Antibody Fv variants against an Actinomycetota D-2-hydroxyacid dehydrogenase

Target sequence: MCKLRVLMTNEPRSYRETIALALEAARPQAHVIVAEPGALDPEVRRLSPRLVICSRATALVEAQVPVWLELYSEHGPDSTVSFAGQRSTVKGMELEDLIRIFDLTIDFALDAV

Starting Fv: VH: QVQLQESGPGLVAPSQSLSITCTVSGFSLTNRHVNWVRQPPGKGLEWLGMIRYNGITYYNSALKSRLSISKDNSKSQVFLKMNSLHTDDTARYYCARTRYLGLLYWGQGTTVTVSS VL: DIVLTQSPASLSASVGETVTITCRASGNYIIFLAWYQQKQGKSPQLLVYYTSKLADGVPSRFSGSGSGTQYSLKINSLQPDDFGSYYCQHIFPPSTFGGGTKLEIK

The predicted pose of the binder on its target:
């Protein structure tokens, strides 16, 4: 199975790079591209990622990305996950939860075929 | 036409092991997950576990020490093994395939009675 | 494992009535909930996936909703074919089913 592209833009750089390495180590099918928040929309257009992890979802992300995660919003410890437009709020987000969201993204992609 | 069919022993003595085979058709086990679910007579559904497309398994925590799920992709078969049977393991056992993050396709189920 | 508490355990209702079955999760990590209908002697049938999407062939009088820890299945204008047992499922492994709701004709 081909690797599934993940785009992560959360600050600071050390955080997104650390999470990217951890996710790829836990799931070899993950290909995690890191970028600065200002590059979010250009990178979504260029990469067509299946999963986006960010601090604030943009209109483009909401419209075009099948699975996105707004991790630890500016308004508190809650995170928002969206699967094909179905939103859910999650309190507290650990690495294990990000791995589970990636696994669900794989499942969503498998259903598309 | 996705199909799943369970095949099991029917009657088993307590303390013995249960083995059930789920034979699938219309899809590849390398692309889909298969779940095991049981239902004791007159009672609700109980999730037992699953095997993912890549062979990773998950189990019901209460039963994990007694359960094993495996598969043979080339034979289109998924296997459930449960050790140390009790009479309250009497149930109809189903295999089911995930779609849309739900169990869309179910087998007919096979009844297993645990009795001395 | 997340515990799903379904309410009520049993329910009597008349044809034409509207009923609501609820499913409450012990933890706030339910991303999706599925609902199943089971007729006596039959395999379960998926009714609702992704919390609110109807499976193919399910009448529009069924609707699912919820988020966080509170979820519901609503059946408008009950028909004779709607009587049976209903189960919610948290599908994120390890998965769990609710205890079930038996819907009977009054």

The site on this D-2-hydroxyacid dehydrogenase centers on a helix bearing acidic D103, D107 and D111 among hydrophobic L104, I106, F108 and L110. In the starting complex, VH H33 and VH R52 bond to D107, while the first VL loop reaches neighboring strands at F83, Q86, S88 and V90. Binder residues carry a VH or VL prefix, and all others are the target's. Numbering runs sequentially along each chain, with no antibody scheme.

All structures and binding effects here are computed, not measured. Each variant is built on and compared with the template, the best design so far.

The first variant pairs VL S52N with VL F92L and is predicted to bind about as well as the starting Fv, which remains the template. The asparagine gives up the serine's hydrogen bond to Q86, but VL T51 forms one instead. The leucine rests against R100 and L104 as the phenylalanine did, suggesting that this patch can accept a nonaromatic hydrophobic side chain.

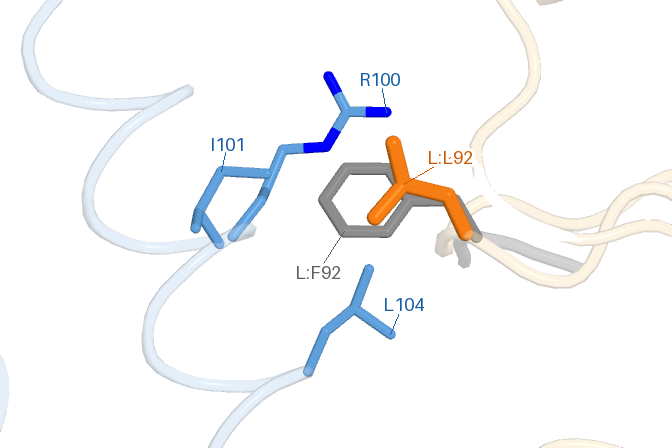
VL F92L, with the old side chain in gray, the new one in orange, and target R100, I101 and L104 in blue. Dashes in these pictures mark polar contacts in a single prediction; the discussion ignores those that don't recur across predictions.

VL Y29P is computed to be roughly neutral and is not kept. The tyrosine lies against V90, whereas proline only grazes V90, D97 and R100. A backbone hydrogen bond to S88 passes from VL I30 to VL I31, so the loop seems able to adjust.

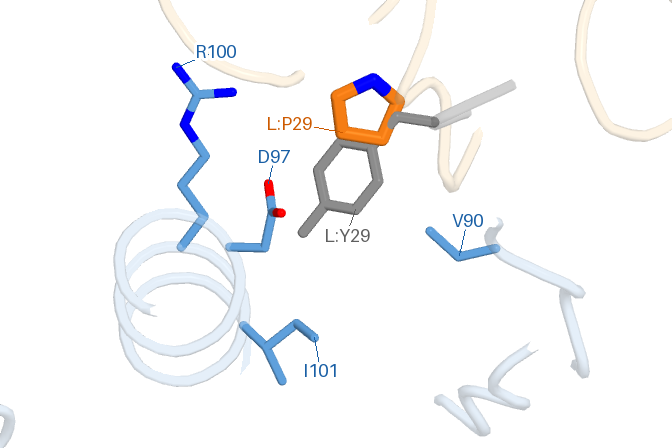
VL Y29P beside target V90, D97, R100 and I101.

VL Y29S also leaves predicted binding about the same, and the template stands. The small serine hardly reaches V90, but VL I30 now contacts V90 and I101 while losing its bond to S88. This neighbor may make up for the missing ring.

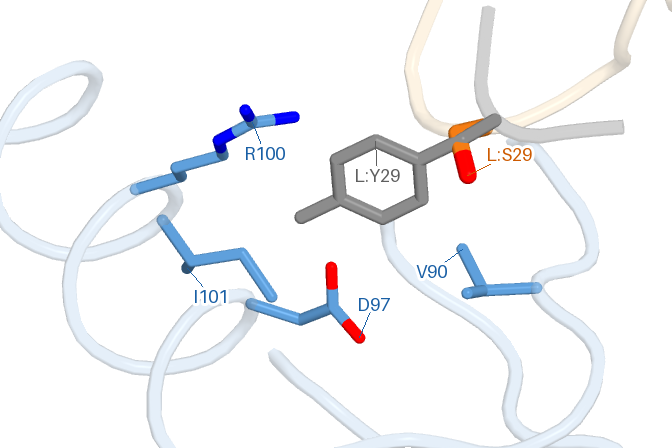
VL Y29S with target V90, D97, R100 and I101.

VH R99F is predicted to impair binding and is dropped. Arginine donates a hydrogen bond to the backbone of D111, while phenylalanine can only lean against that residue. VH R32 and VH Y100 gain contacts, but the first VL loop loses its links to S88 and F83. A nonpolar ring may be a poor partner for this acidic end of the helix.

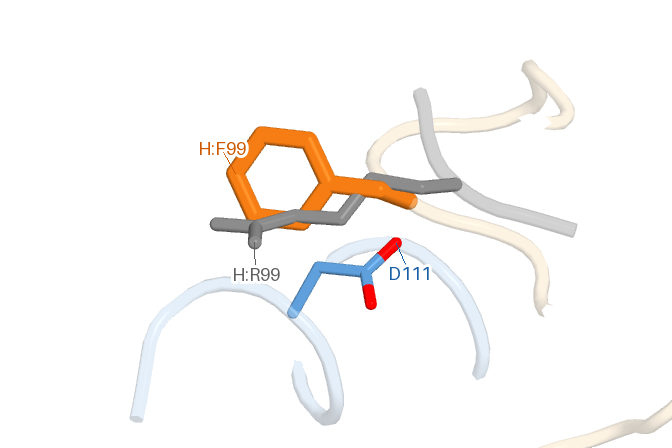
VH R99F next to target D111.

Together, VH Y53F and VL I31Y are predicted to improve binding, and this variant becomes the template. Where the isoleucine meets only F83, VL Y31 spreads across V81, F83, S88, V90 and L104, spanning strands and helix. VH F53 lacks the hydroxyl that bonded to Q29 but stays against M1, Q29 and I106. Fuller coverage of a largely hydrophobic patch by VL Y31 is a plausible reason for the gain, though neither mutation is tested alone.

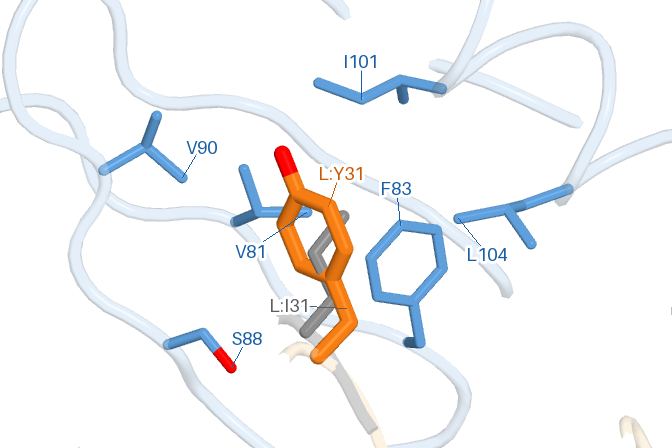
VL I31Y among target V81, F83, S88, V90, I101 and L104.

Combining VH Y58L with VH R99F is predicted to destabilize the complex greatly, so neither is kept. In the template, VH Y58 hydrogen bonds to R27 and D103. Leucine, shorter and without a hydroxyl, finds no lasting contact. VH F99 only brushes D111, and the Fv shifts on the target. Since VH R99F is already unfavorable alone, the lost tyrosine bonds probably explain only part of the decline.

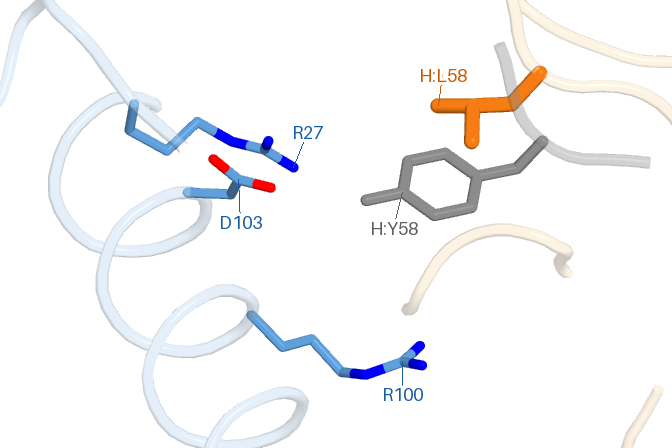
VH Y58L with target R27, R100 and D103.

VH R99Q is computed to be favorable and joins the template. The arginine at this stage only skims D111 and V113, and glutamine likewise makes little contact with D111, so the contacts do not explain the gain. A shorter, uncharged side chain that can still hydrogen bond may simply fit this position more easily.

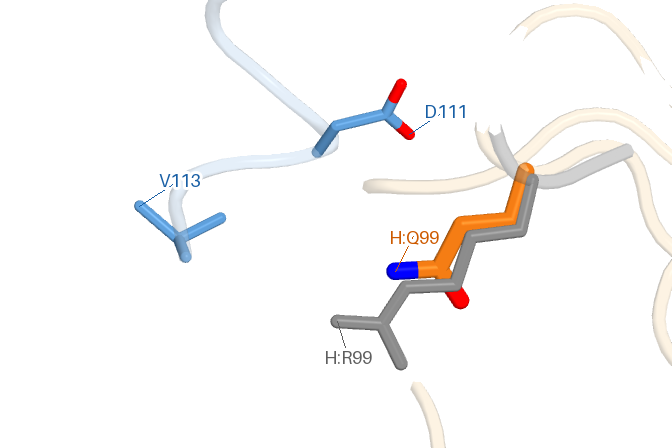
VH R99Q near target D111 and V113.

The variant with VH L101V and VL T51I is predicted to bind worse and is set aside. The leucine reaches F83, L104 and D107, while the shorter valine keeps only L104. VL I51 adds a marginal touch on Q86 where threonine has no steady contact, and VL F32 loses Q86. Reduced reach from VH position 101 looks the likelier cause, although this pair cannot settle it.

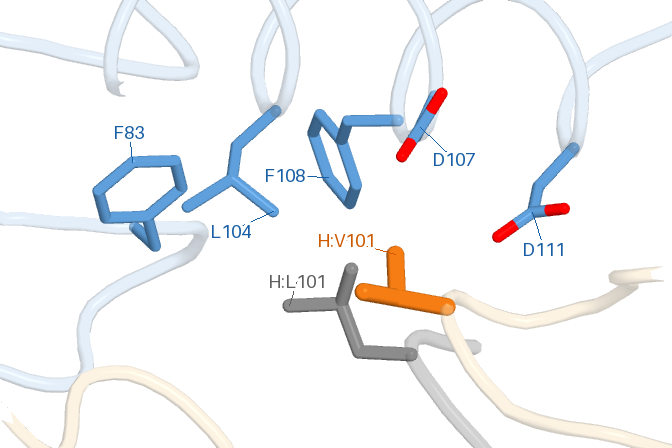
VH L101V with target F83, L104, D107, F108 and D111.

VH R32P is predicted to destabilize the complex and is not carried forward. The arginine hydrogen bonds to the backbone of L110 and V113, at the target's C-terminal end, and proline makes no stable contact. The cost may come from those lost bonds, from proline's constraint on the loop, or from both.

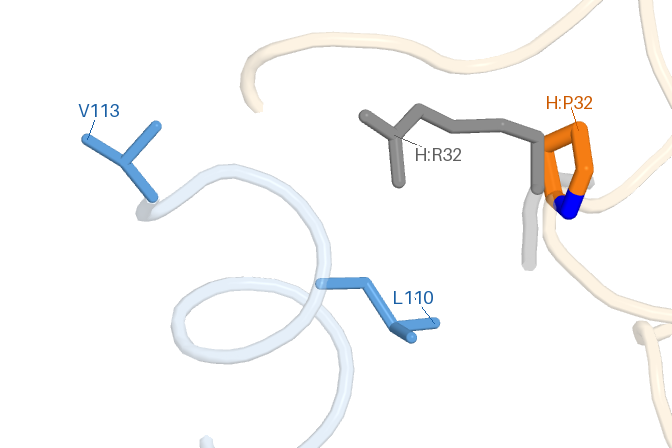
VH R32P beside target L110 and V113.

VH N31S with VL I30L has little predicted effect, leaving the template unchanged. Asparagine and serine alike only graze L110, and neither side chain at VL position 30 holds a contact. Both positions appear peripheral in this template.

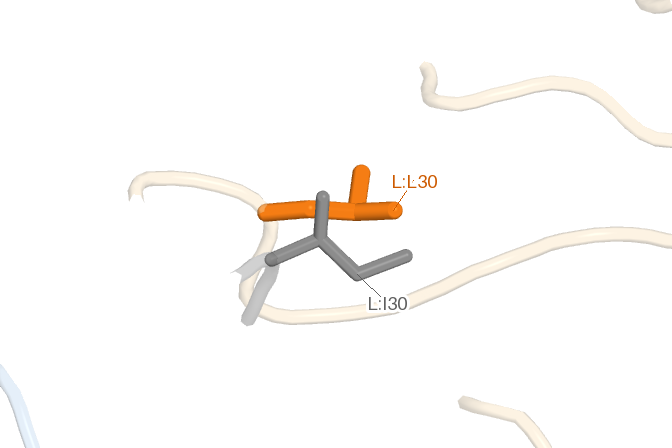
VL I30L, with no target residue close enough to be drawn.

VH H33S plus VL Y29F is predicted to impair binding severely and is discarded. Serine fails to keep the histidine's hydrogen bond to D107, probably because it is too short. The phenylalanine loses the tyrosine's contact with V90 and just brushes T89. The earlier tolerance at VL position 29 points toward the lost D107 bond, but that tolerance belongs to a different template, and either mutation could contribute.

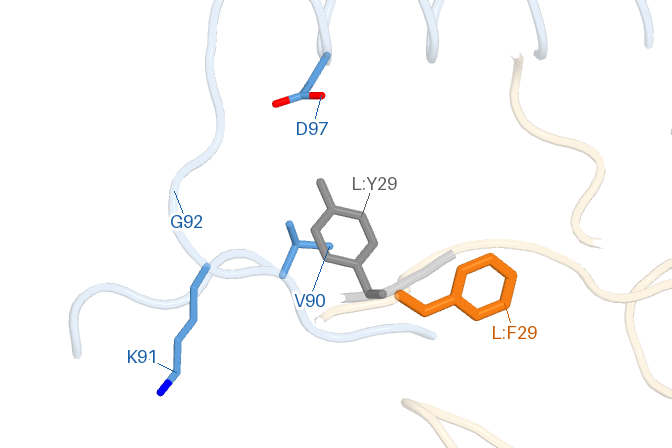
VL Y29F with target V90, K91, G92 and D97.

The pairing of VH N31S and VL Y29V is computed to be strongly unfavorable, and the template stays. No reliable binding arrangement emerges, so new contacts cannot be read. VH N31S appears harmless in its earlier pairing, which casts suspicion on replacing the tyrosine that covers V90. Perhaps the loop is less adaptable once it carries VL Y31, or accommodates a beta-branched valine poorly.

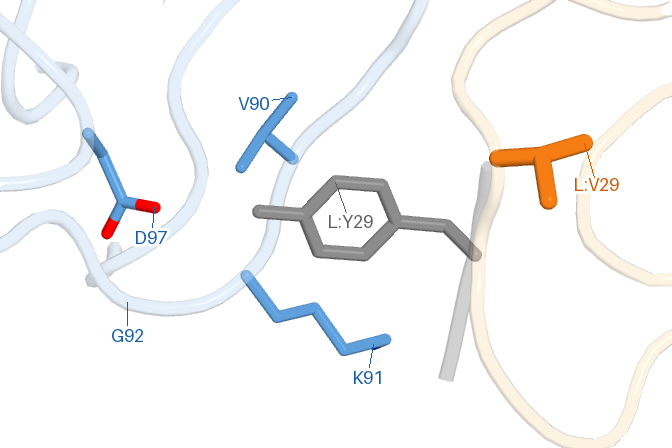
VL Y29V, laid onto the template's pose, with target V90, K91, G92 and D97.

With VH Q99I, the Fv is predicted to bind worse, so glutamine is retained. Both side chains make only glancing contact with D111, which leaves the difference unexplained. Taken with VH R99F, the result suggests that hydrophobic residues suit this position less well than a polar amide.

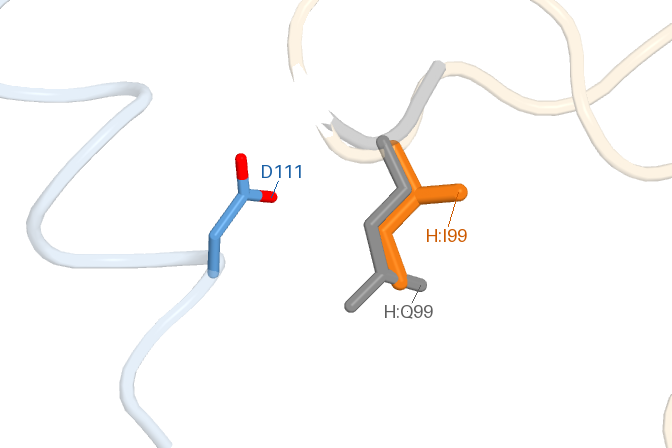
VH Q99I next to target D111.

VH H33N and VH N54S together are predicted to stabilize the complex, and both enter the template. Asparagine preserves the histidine's hydrogen bond to D107, while VH S54, like its predecessor, scarcely meets Q29. Nearby, VH R52 gains a salt bridge to D103, VH Y58 settles against R100, and the VH L101 backbone bonds to D111, though VH R32 loses its bond to L110. The compact amide may let VH sit more snugly on the helix, but the two mutations' effects cannot be separated.

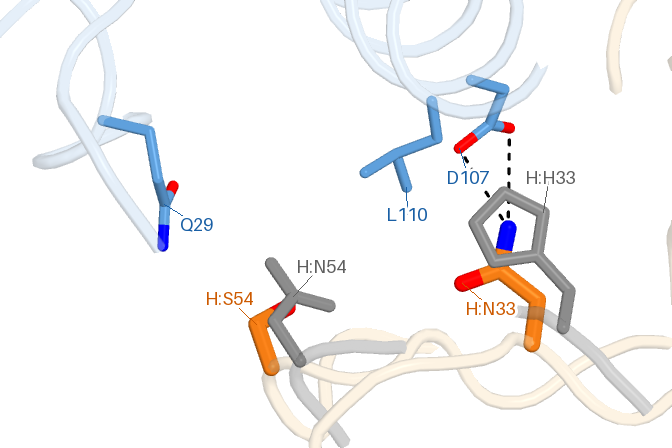
VH H33N and VH N54S with target Q29, D107 and L110.

VH L101V, now on its own, is predicted to impair binding and is not adopted. Leucine lies against D107 and F108 and bonds through its backbone to D111. Valine gives these up and touches only L104. This supports the inference that leucine's extra reach matters here.

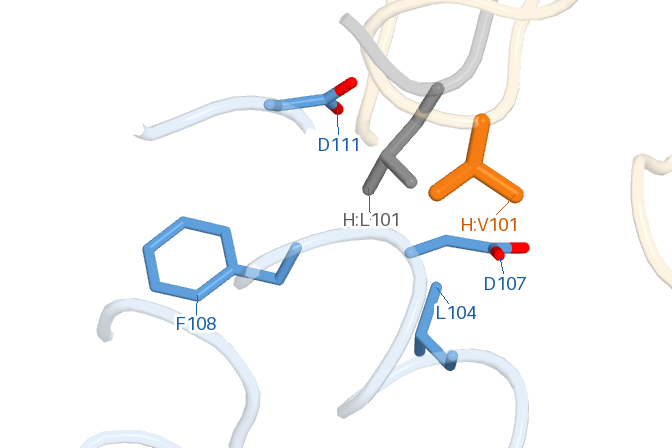
VH L101V beside target L104, D107, F108 and D111.

The best design overall carries VH H33N, VH Y53F, VH N54S, VH R99Q and VL I31Y. It has a confidently modelled interface and is predicted to bind far better than the starting Fv.

Final Fv: VH: QVQLQESGPGLVAPSQSLSITCTVSGFSLTNRNVNWVRQPPGKGLEWLGMIRFSGITYYNSALKSRLSISKDNSKSQVFLKMNSLHTDDTARYYCARTQYLGLLYWGQGTTVTVSS VL: DIVLTQSPASLSASVGETVTITCRASGNYIYFLAWYQQKQGKSPQLLVYYTSKLADGVPSRFSGSGSGTQYSLKINSLQPDDFGSYYCQHIFPPSTFGGGTKLEIK

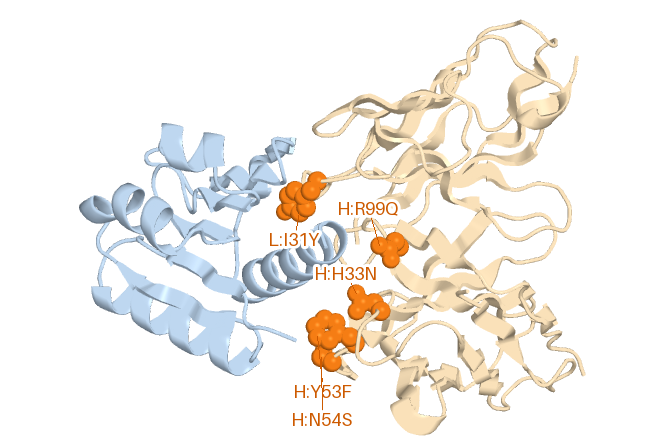
The whole final complex, with the target in pale blue, the Fv in pale orange, and side chains that differ from the start as orange spheres.

The predictions favor a binder that lines the acidic residues of the helix with polar partners. VH R52 forms salt bridges to D103 and D107, VH N33 bonds to D107, and VH Y58 links R27 and D103. In the final complex, D111 takes hydrogen bonds from VH Q99, VL Y50 and the backbones of VH Y100 and VH L101.

They also favor large hydrophobic or aromatic side chains around those bonds. VL Y31 and VL F32 cover the surface between strands and helix, VH L101 reaches F108, and VH F53 sits by M1 and I106. Either phenylalanine or leucine seems to serve at VL position 92, against R100 and L104.

The predictions argue against phenylalanine or isoleucine at VH position 99, valine at VH position 101 and proline at VH position 32. With less certainty, because the evidence comes from paired mutations, they also disfavor removing the hydrogen bonds at VH positions 33 and 58, or replacing VL Y29 once VL Y31 is in place.